# A nanobody against the clostridial protease Prp

The target is the ribosomal processing cysteine protease Prp from Clostridia: MIKIEILRKENSTVGFKISGHALSQAEMKKASGLYDLICNSVSVLSQSVVIGIEEVLGIKTNYEIRDGYLYLNLSNLKSEDIDKCQLLLLTFEKSIESVIESIKLNFGTKKDGEYIRLVKEEVY

The starting binder is a nanobody (VHH): QLQLVESGGGLVQPGGSLRLSCEASGFTEAPLEDGWYRQAPGKQRELVAFINIFGGIGYADSVKGRFTISRDNAKNTVYLQMNSLRPEDTAIYYCAKLLLVRRRGSLRREQYWGKGTPVTVSS

This is the structural model for those sequences.
């Protein structure tokens, strides 16, 4: 399962924490490529946010990439810079919601909870 | 000193199997992707398989169902299990790691390559 935590601070989104695990051989066969599609979508979408902030907005981040884990936390940036990032961060969140909705429409609600979960977390 | 070292290549008959290994050293950050590529004589290097940071996998159509990529992060090693080999699989096989690196304040996606291991499939 991929878990995506949207990090909130007051009225702003300040990042995300993404964690995922490889499925077993049996689970991968049962998934019929759906989990691979979800994992690749999340990977590219999350990378585009980090690249967009640093390369397009010119704002340095303290992102962290580890095995099965991608973390972006902007809460220590000044408010002006956090505000500039909102378009990218909200687009990411809405894109993930769209992926989850597509799974529901094509495979039913049980399948969406099996492979991907989106939650919101308040940070301080 | 980032190094990728492939092993497990060789000569095999059609229908046979090989398991390629790619051992990494000197990498302090996890890659965005681990991949296997191949280059046959006179052809461009092509993607064979990849596995991303979250465990998502993709294969070239020509190898689907025959090849399996896997990763053992405790050993810093990526594998390519190649079954039902065909003469058209003959190539030099390269492992690759895609990293997100910062250079002079600019964030870049950079591919790191091994030296390759030859695979020959012939009678």

The site combines a helical surface, spanning target D36 to E55, with neighbouring strands and loops that include I18 and the stretch from T61 to L70. Numbering is sequential along each chain and follows no antibody scheme. All structures and effects here are computed predictions, and no binding has been measured.

Each variant introduces substitutions into the current lead, initially the starting nanobody, and is compared with it.

## CDR1 and CDR3

L32H replaces a CDR1 leucine that rests against target Q47. The modelled interaction gets much weaker, and no reliable pose emerges. A polar, rigid imidazole may be a poor substitute for an aliphatic chain here.

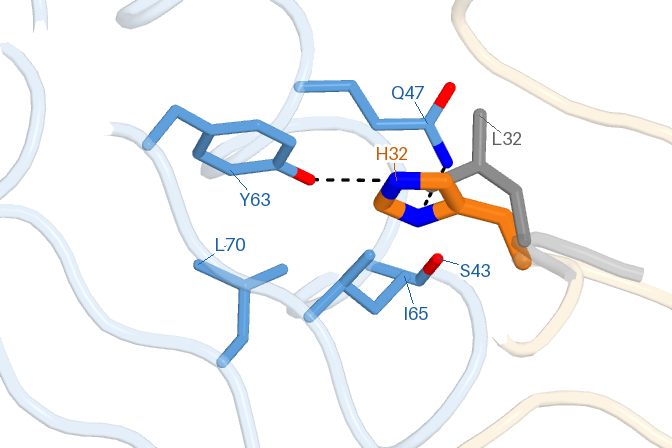
L32H, with the old side chain in gray, the new one in orange, and target S43, Q47, Y63, I65 and L70 in blue. In every panel, a dashed line is a polar contact in that particular model; the text counts only contacts that most of the models share.

R103E reverses the charge of a CDR3 residue with no steady hold on the target. The substitution is predicted to be neutral and is not kept. Glutamate finds no partner either, which probably explains the indifference.

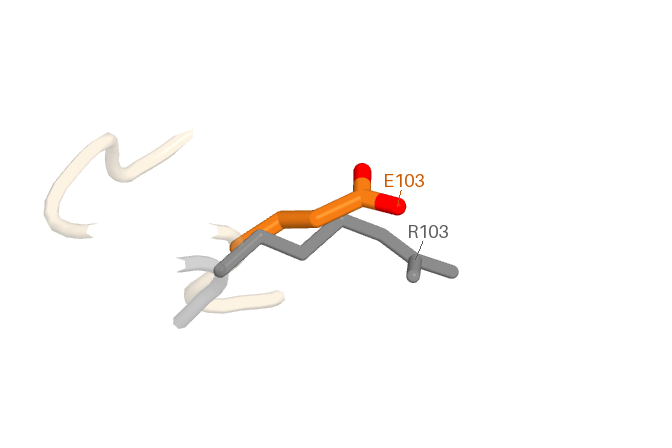
R103E, with no target residue near enough to draw.

L32Y puts tyrosine in place of the leucine on target Q47. Predicted affinity is lower. The binding geometry becomes uncertain, but together with histidine the result suggests that rings fit this position badly.

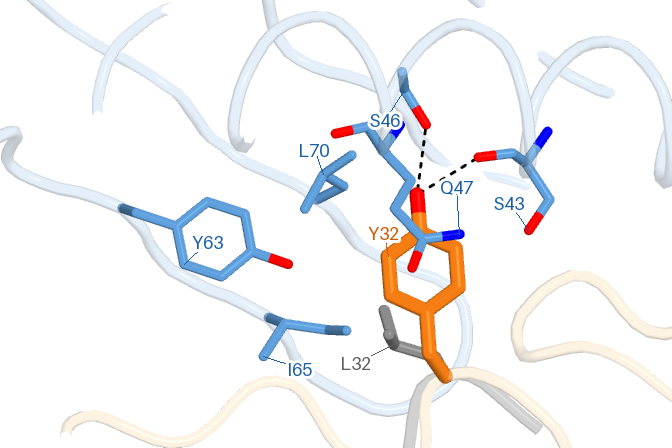
L32Y beside target S43, S46, Q47, Y63, I65 and L70.

L100V shortens a CDR3 side chain lying on target I51, Y63 and I65. Predicted affinity is about the same, and leucine stays. Valine keeps target Y63 and I65 but loses I51, while binder L107 lets go of target V50 and E55. The contacts do not explain why these losses cost so little.

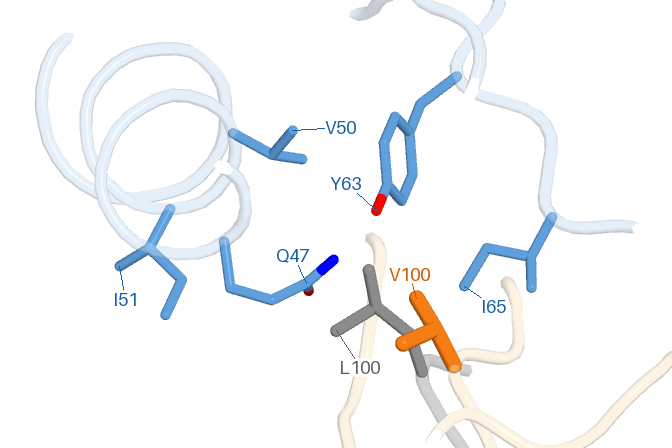
L100V facing target Q47, V50, I51, Y63 and I65.

## CDR2 and its partner loops

I53E/G56N/L100I alters two loops. Binder I53 touches target I65 and makes a backbone hydrogen bond with G68; binder G56 grazes target D36, C39 and N40; and L100 covers the target's I51, Y63 and I65 patch. The combination is predicted to be strongly deleterious, leaving no dependable model of the complex. Burying a charge or crowding the glycine's space could be responsible, though neither is tested alone.

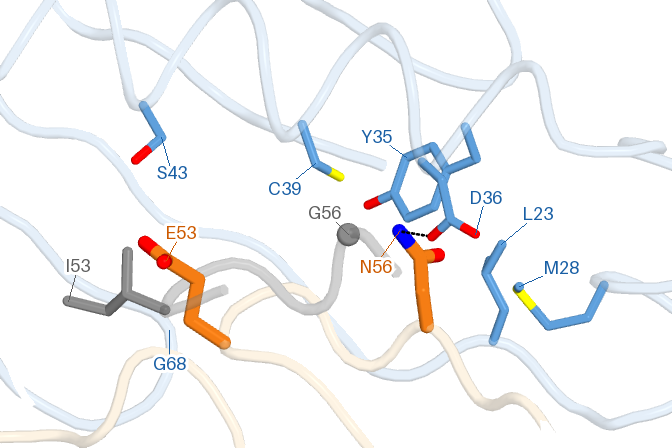
I53E and G56N near target Y35, D36, C39, S43 and G68.

N52R/R102K/R109S changes three polar residues. N52 hydrogen-bonds to target N40 and the C39 backbone, and touches S43. R102 forms a salt bridge with target E54 and bonds to the T61 backbone, while R109 bonds to target Q47 and lies on I51. Predicted affinity is far lower, and the binder cannot be placed with confidence. Hydrogen bonds depend on reach and direction, so several may be disrupted together.

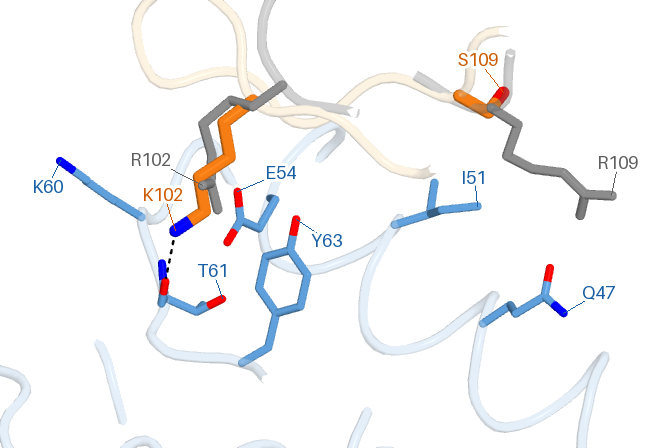
R102K and R109S with target Q47, I51, E54, K60, T61 and Y63.

G55N adds a side chain to a glycine that only brushes target D36. The modelled interaction is essentially unchanged, so glycine remains. Asparagine reaches target A22, a contact apparently too peripheral to matter.

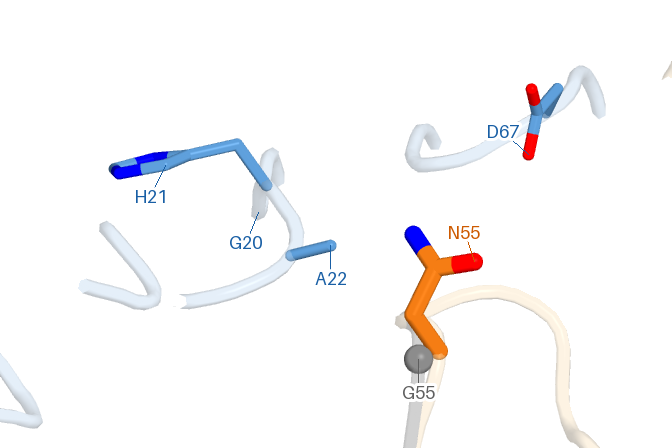
G55N near target G20, H21, A22 and D67.

A30N/G56H/R109Y replaces the alanine on target I65 and R66, the glycine skimming target D36, C39 and N40, and the arginine on target Q47 and I51. The modelled interaction gets far weaker, with no trustworthy pose. Histidine may lack room at position 56, but any of the three could contribute.

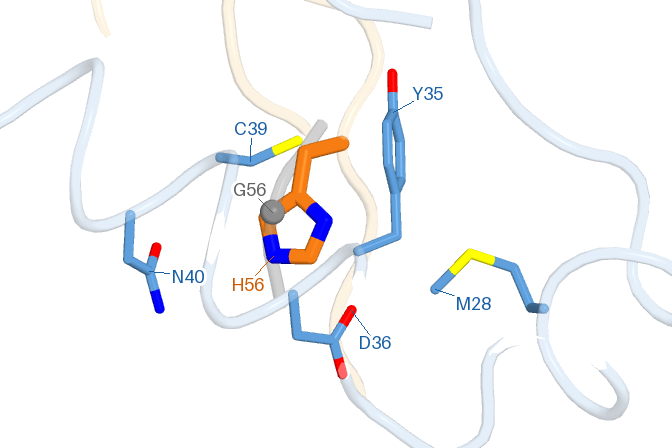
G56H among target M28, Y35, D36, C39 and N40.

N52Q/F54Y/G56T enlarges both the asparagine and the glycine beside target C39 and N40. It also adds a hydroxyl to F54, which sits in a pocket of target I18, C39, V42, S43, G68, Y69 and L70. Predicted affinity is much lower, and the pose is unresolved. This region may be too snug for added atoms, although the individual effects cannot be separated.

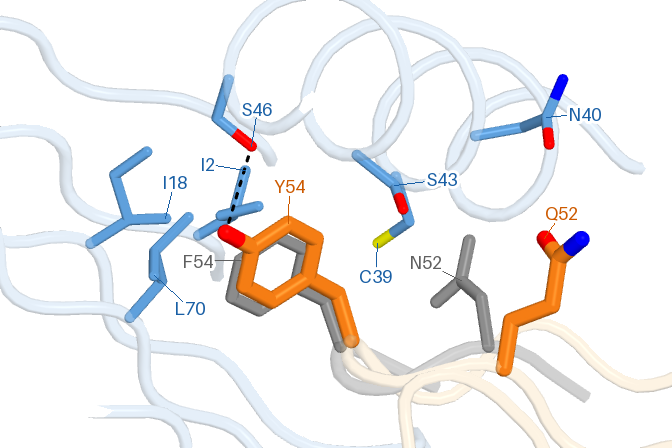
F54Y and N52Q with target I2, I18, C39, N40, S43, S46 and L70.

F54L changes only the phenylalanine in that pocket. It is predicted to be deleterious. No reliable contacts can be read, but the smaller leucine probably leaves part of a largely nonpolar cavity empty.

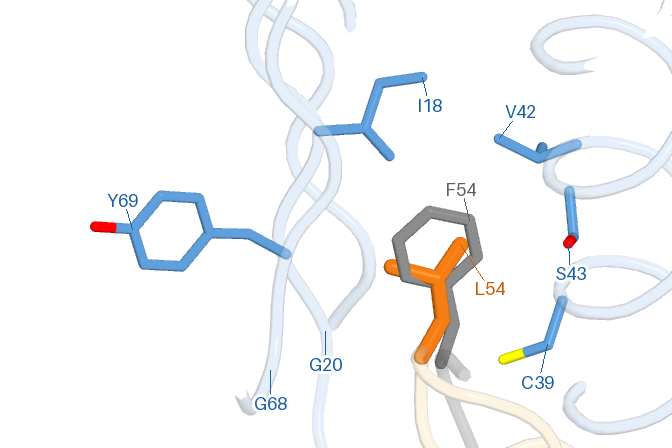
F54L surrounded by target I18, G20, C39, V42, S43, G68 and Y69.

I53S/I57Y/L100V replaces the isoleucine at target I65 and G68, another whose backbone bonds to target D36, and the leucine on target I51, Y63 and I65. The modelled interaction gets much weaker and has no well-defined geometry. Since L100V alone is neutral, suspicion falls on the CDR2 pair, perhaps through lost nonpolar packing at position 53.

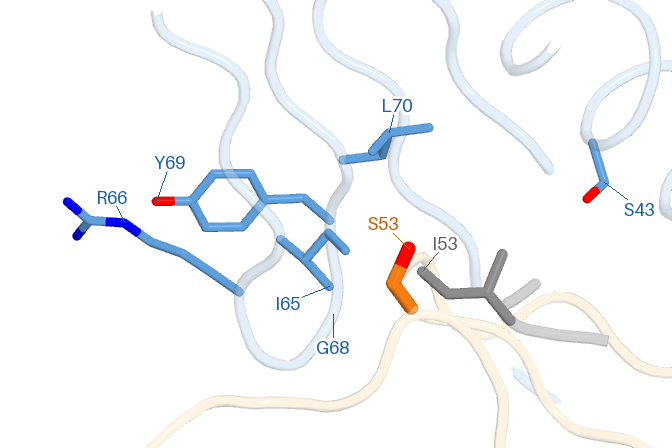
I53S near target S43, I65, R66, G68, Y69 and L70.

## Around target I65 and Q47

A30P places proline where alanine touches target I65 and R66. Predicted affinity is lower. Proline retains both contacts and adds target D67, so lost packing is not the explanation; its constrained backbone may suit CDR1 poorly.

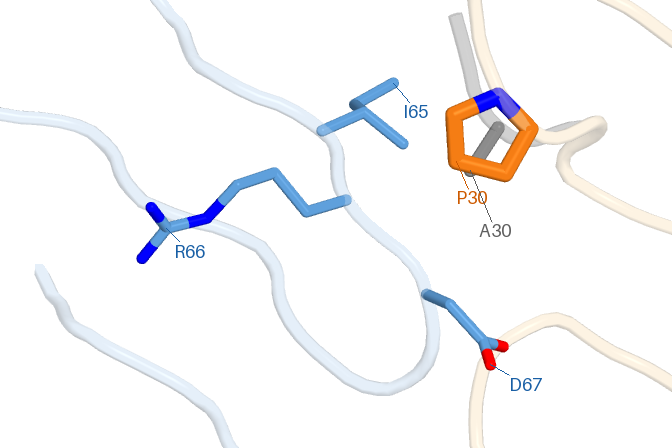
A30P against target I65, R66 and D67.

L32I/G105K/S106R changes the leucine on target Q47, a glycine without a stable partner, and a serine hydrogen-bonded to target E55. The set is predicted to be neutral and is not carried forward. I32 touches target Q47 and I65, K105 stays free, and R106 makes a salt bridge with target E55. Position 32 seems to tolerate another aliphatic residue, and the ion pair may gain little over contact with water.

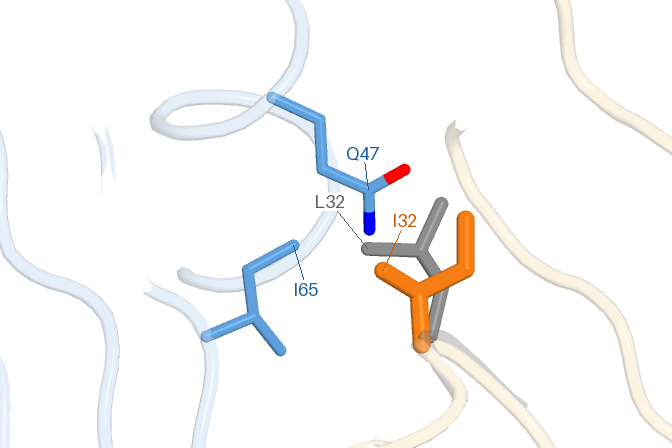
L32I next to target Q47 and I65.

R109L exchanges the arginine that bonds to target Q47 and leans on I51. The modelled interaction gets weaker. Leucine keeps the I51 contact, and binder L32 gains target I65, but the hydrogen bond disappears. Losing the polar group is the likely cost.

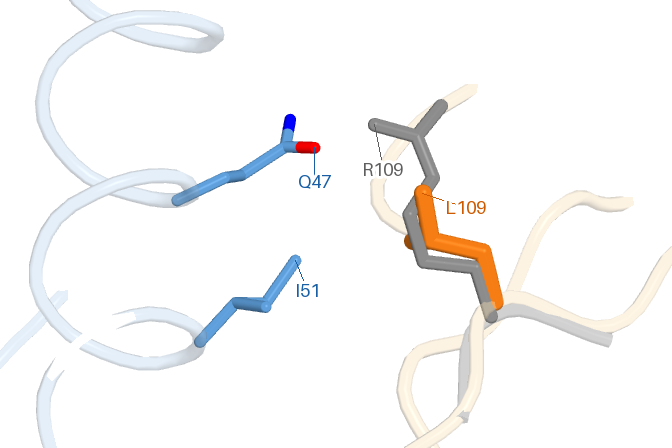
R109L alongside target Q47 and I51.

## Between the target's helix and strand

L100F puts an aromatic ring in place of the leucine on target I51, Y63 and I65. Predicted affinity is higher, and this variant becomes the current lead. Phenylalanine keeps those partners and extends to target Q47 and V50, while binder I53 gains packing against target G68. The ring probably spans the hydrophobic surface between helix and strand more fully than leucine or valine can.

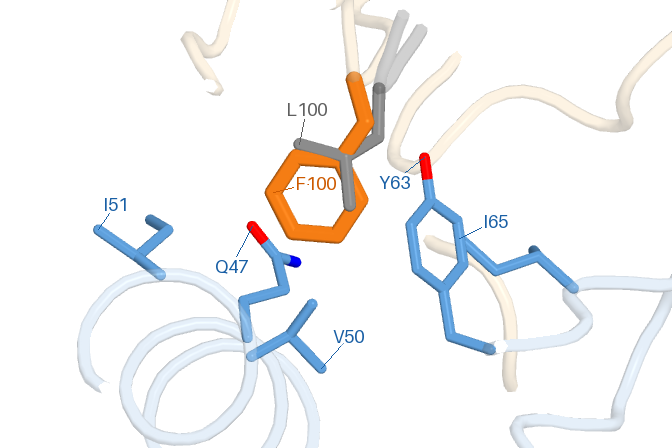
L100F facing target Q47, V50, I51, Y63 and I65.

L107F replaces a leucine that, in the current lead, touches target V50 and E54 and bonds through its backbone to target E55. The modelled interaction gets stronger, and F107 is carried forward with F100. The ring lies against target V50, I51, E54, E55 and Y63. The backbone bond is gone, so broader coverage of the same hydrophobic surface seems to outweigh it.

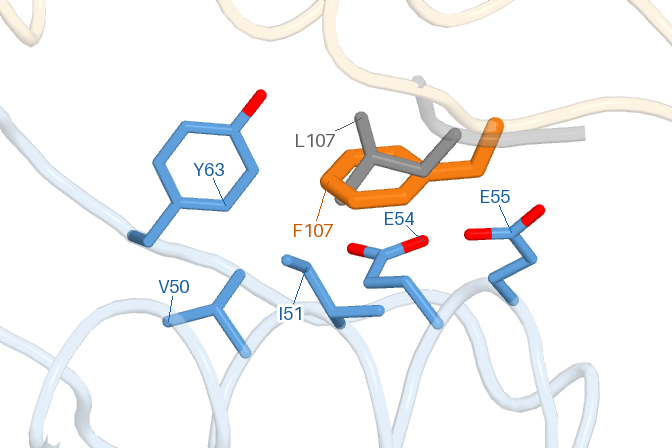
L107F facing target V50, I51, E54, E55 and Y63.

## The edges of the site

I57T/R103I/S106R alters the isoleucine whose backbone bonds to target D36, plus two CDR3 residues that lack steady contacts in the current lead. The combination is predicted to be beneficial, and all three substitutions are kept. T57 bonds to target D36 through its side chain and to D36 and N40 through its backbone, while I103 and R106 have no lasting partners. The threonine hydroxyl offers a plausible explanation, but no variant isolates it.

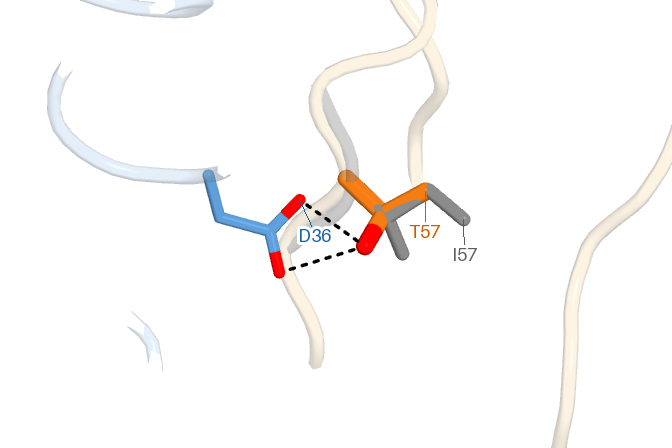
I57T beside target D36.

## The whole interface

The best design carries I57T/L100F/R103I/S106R/L107F, with a confidently modelled interface and far higher predicted affinity than the start.

Its sequence is: QLQLVESGGGLVQPGGSLRLSCEASGFTEAPLEDGWYRQAPGKQRELVAFINIFGGTGYADSVKGRFTISRDNAKNTVYLQMNSLRPEDTAIYYCAKLLFVRIRGRFRREQYWGKGTPVTVSS

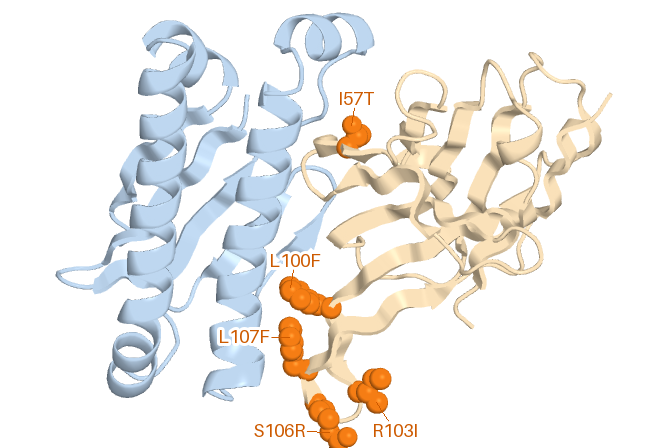
The whole complex, with the target in pale blue, the binder in pale orange, and side chains that differ from the start as orange spheres.

The predictions favor a binder that covers two hydrophobic regions of Prp with phenylalanine. Binder F54 fills the pocket around target I18, V42 and L70, supported by the nonpolar I53 next to it. Binder F100 and F107 share the surface around target V50, I51 and Y63.

Around these regions, the favored design places polar groups of suitable reach: N52 at target C39 and N40, T57 at target D36, R102 at target E54, and framework R71 and N73 at target D67. The evidence for N52, T57 and R102 comes only from contacts and combined substitutions. Arginine is preferred to leucine at binder position 109, although its bond to target Q47 is absent from the best design. In CDR1, the predictions favor alanine at 30 and an aliphatic residue at 32.

They argue against histidine or tyrosine at 32, proline at 30 and leucine at 54. Replacing N52 or G56, or making I53 polar, also looks risky, since every combination that does so is predicted to bind far more weakly.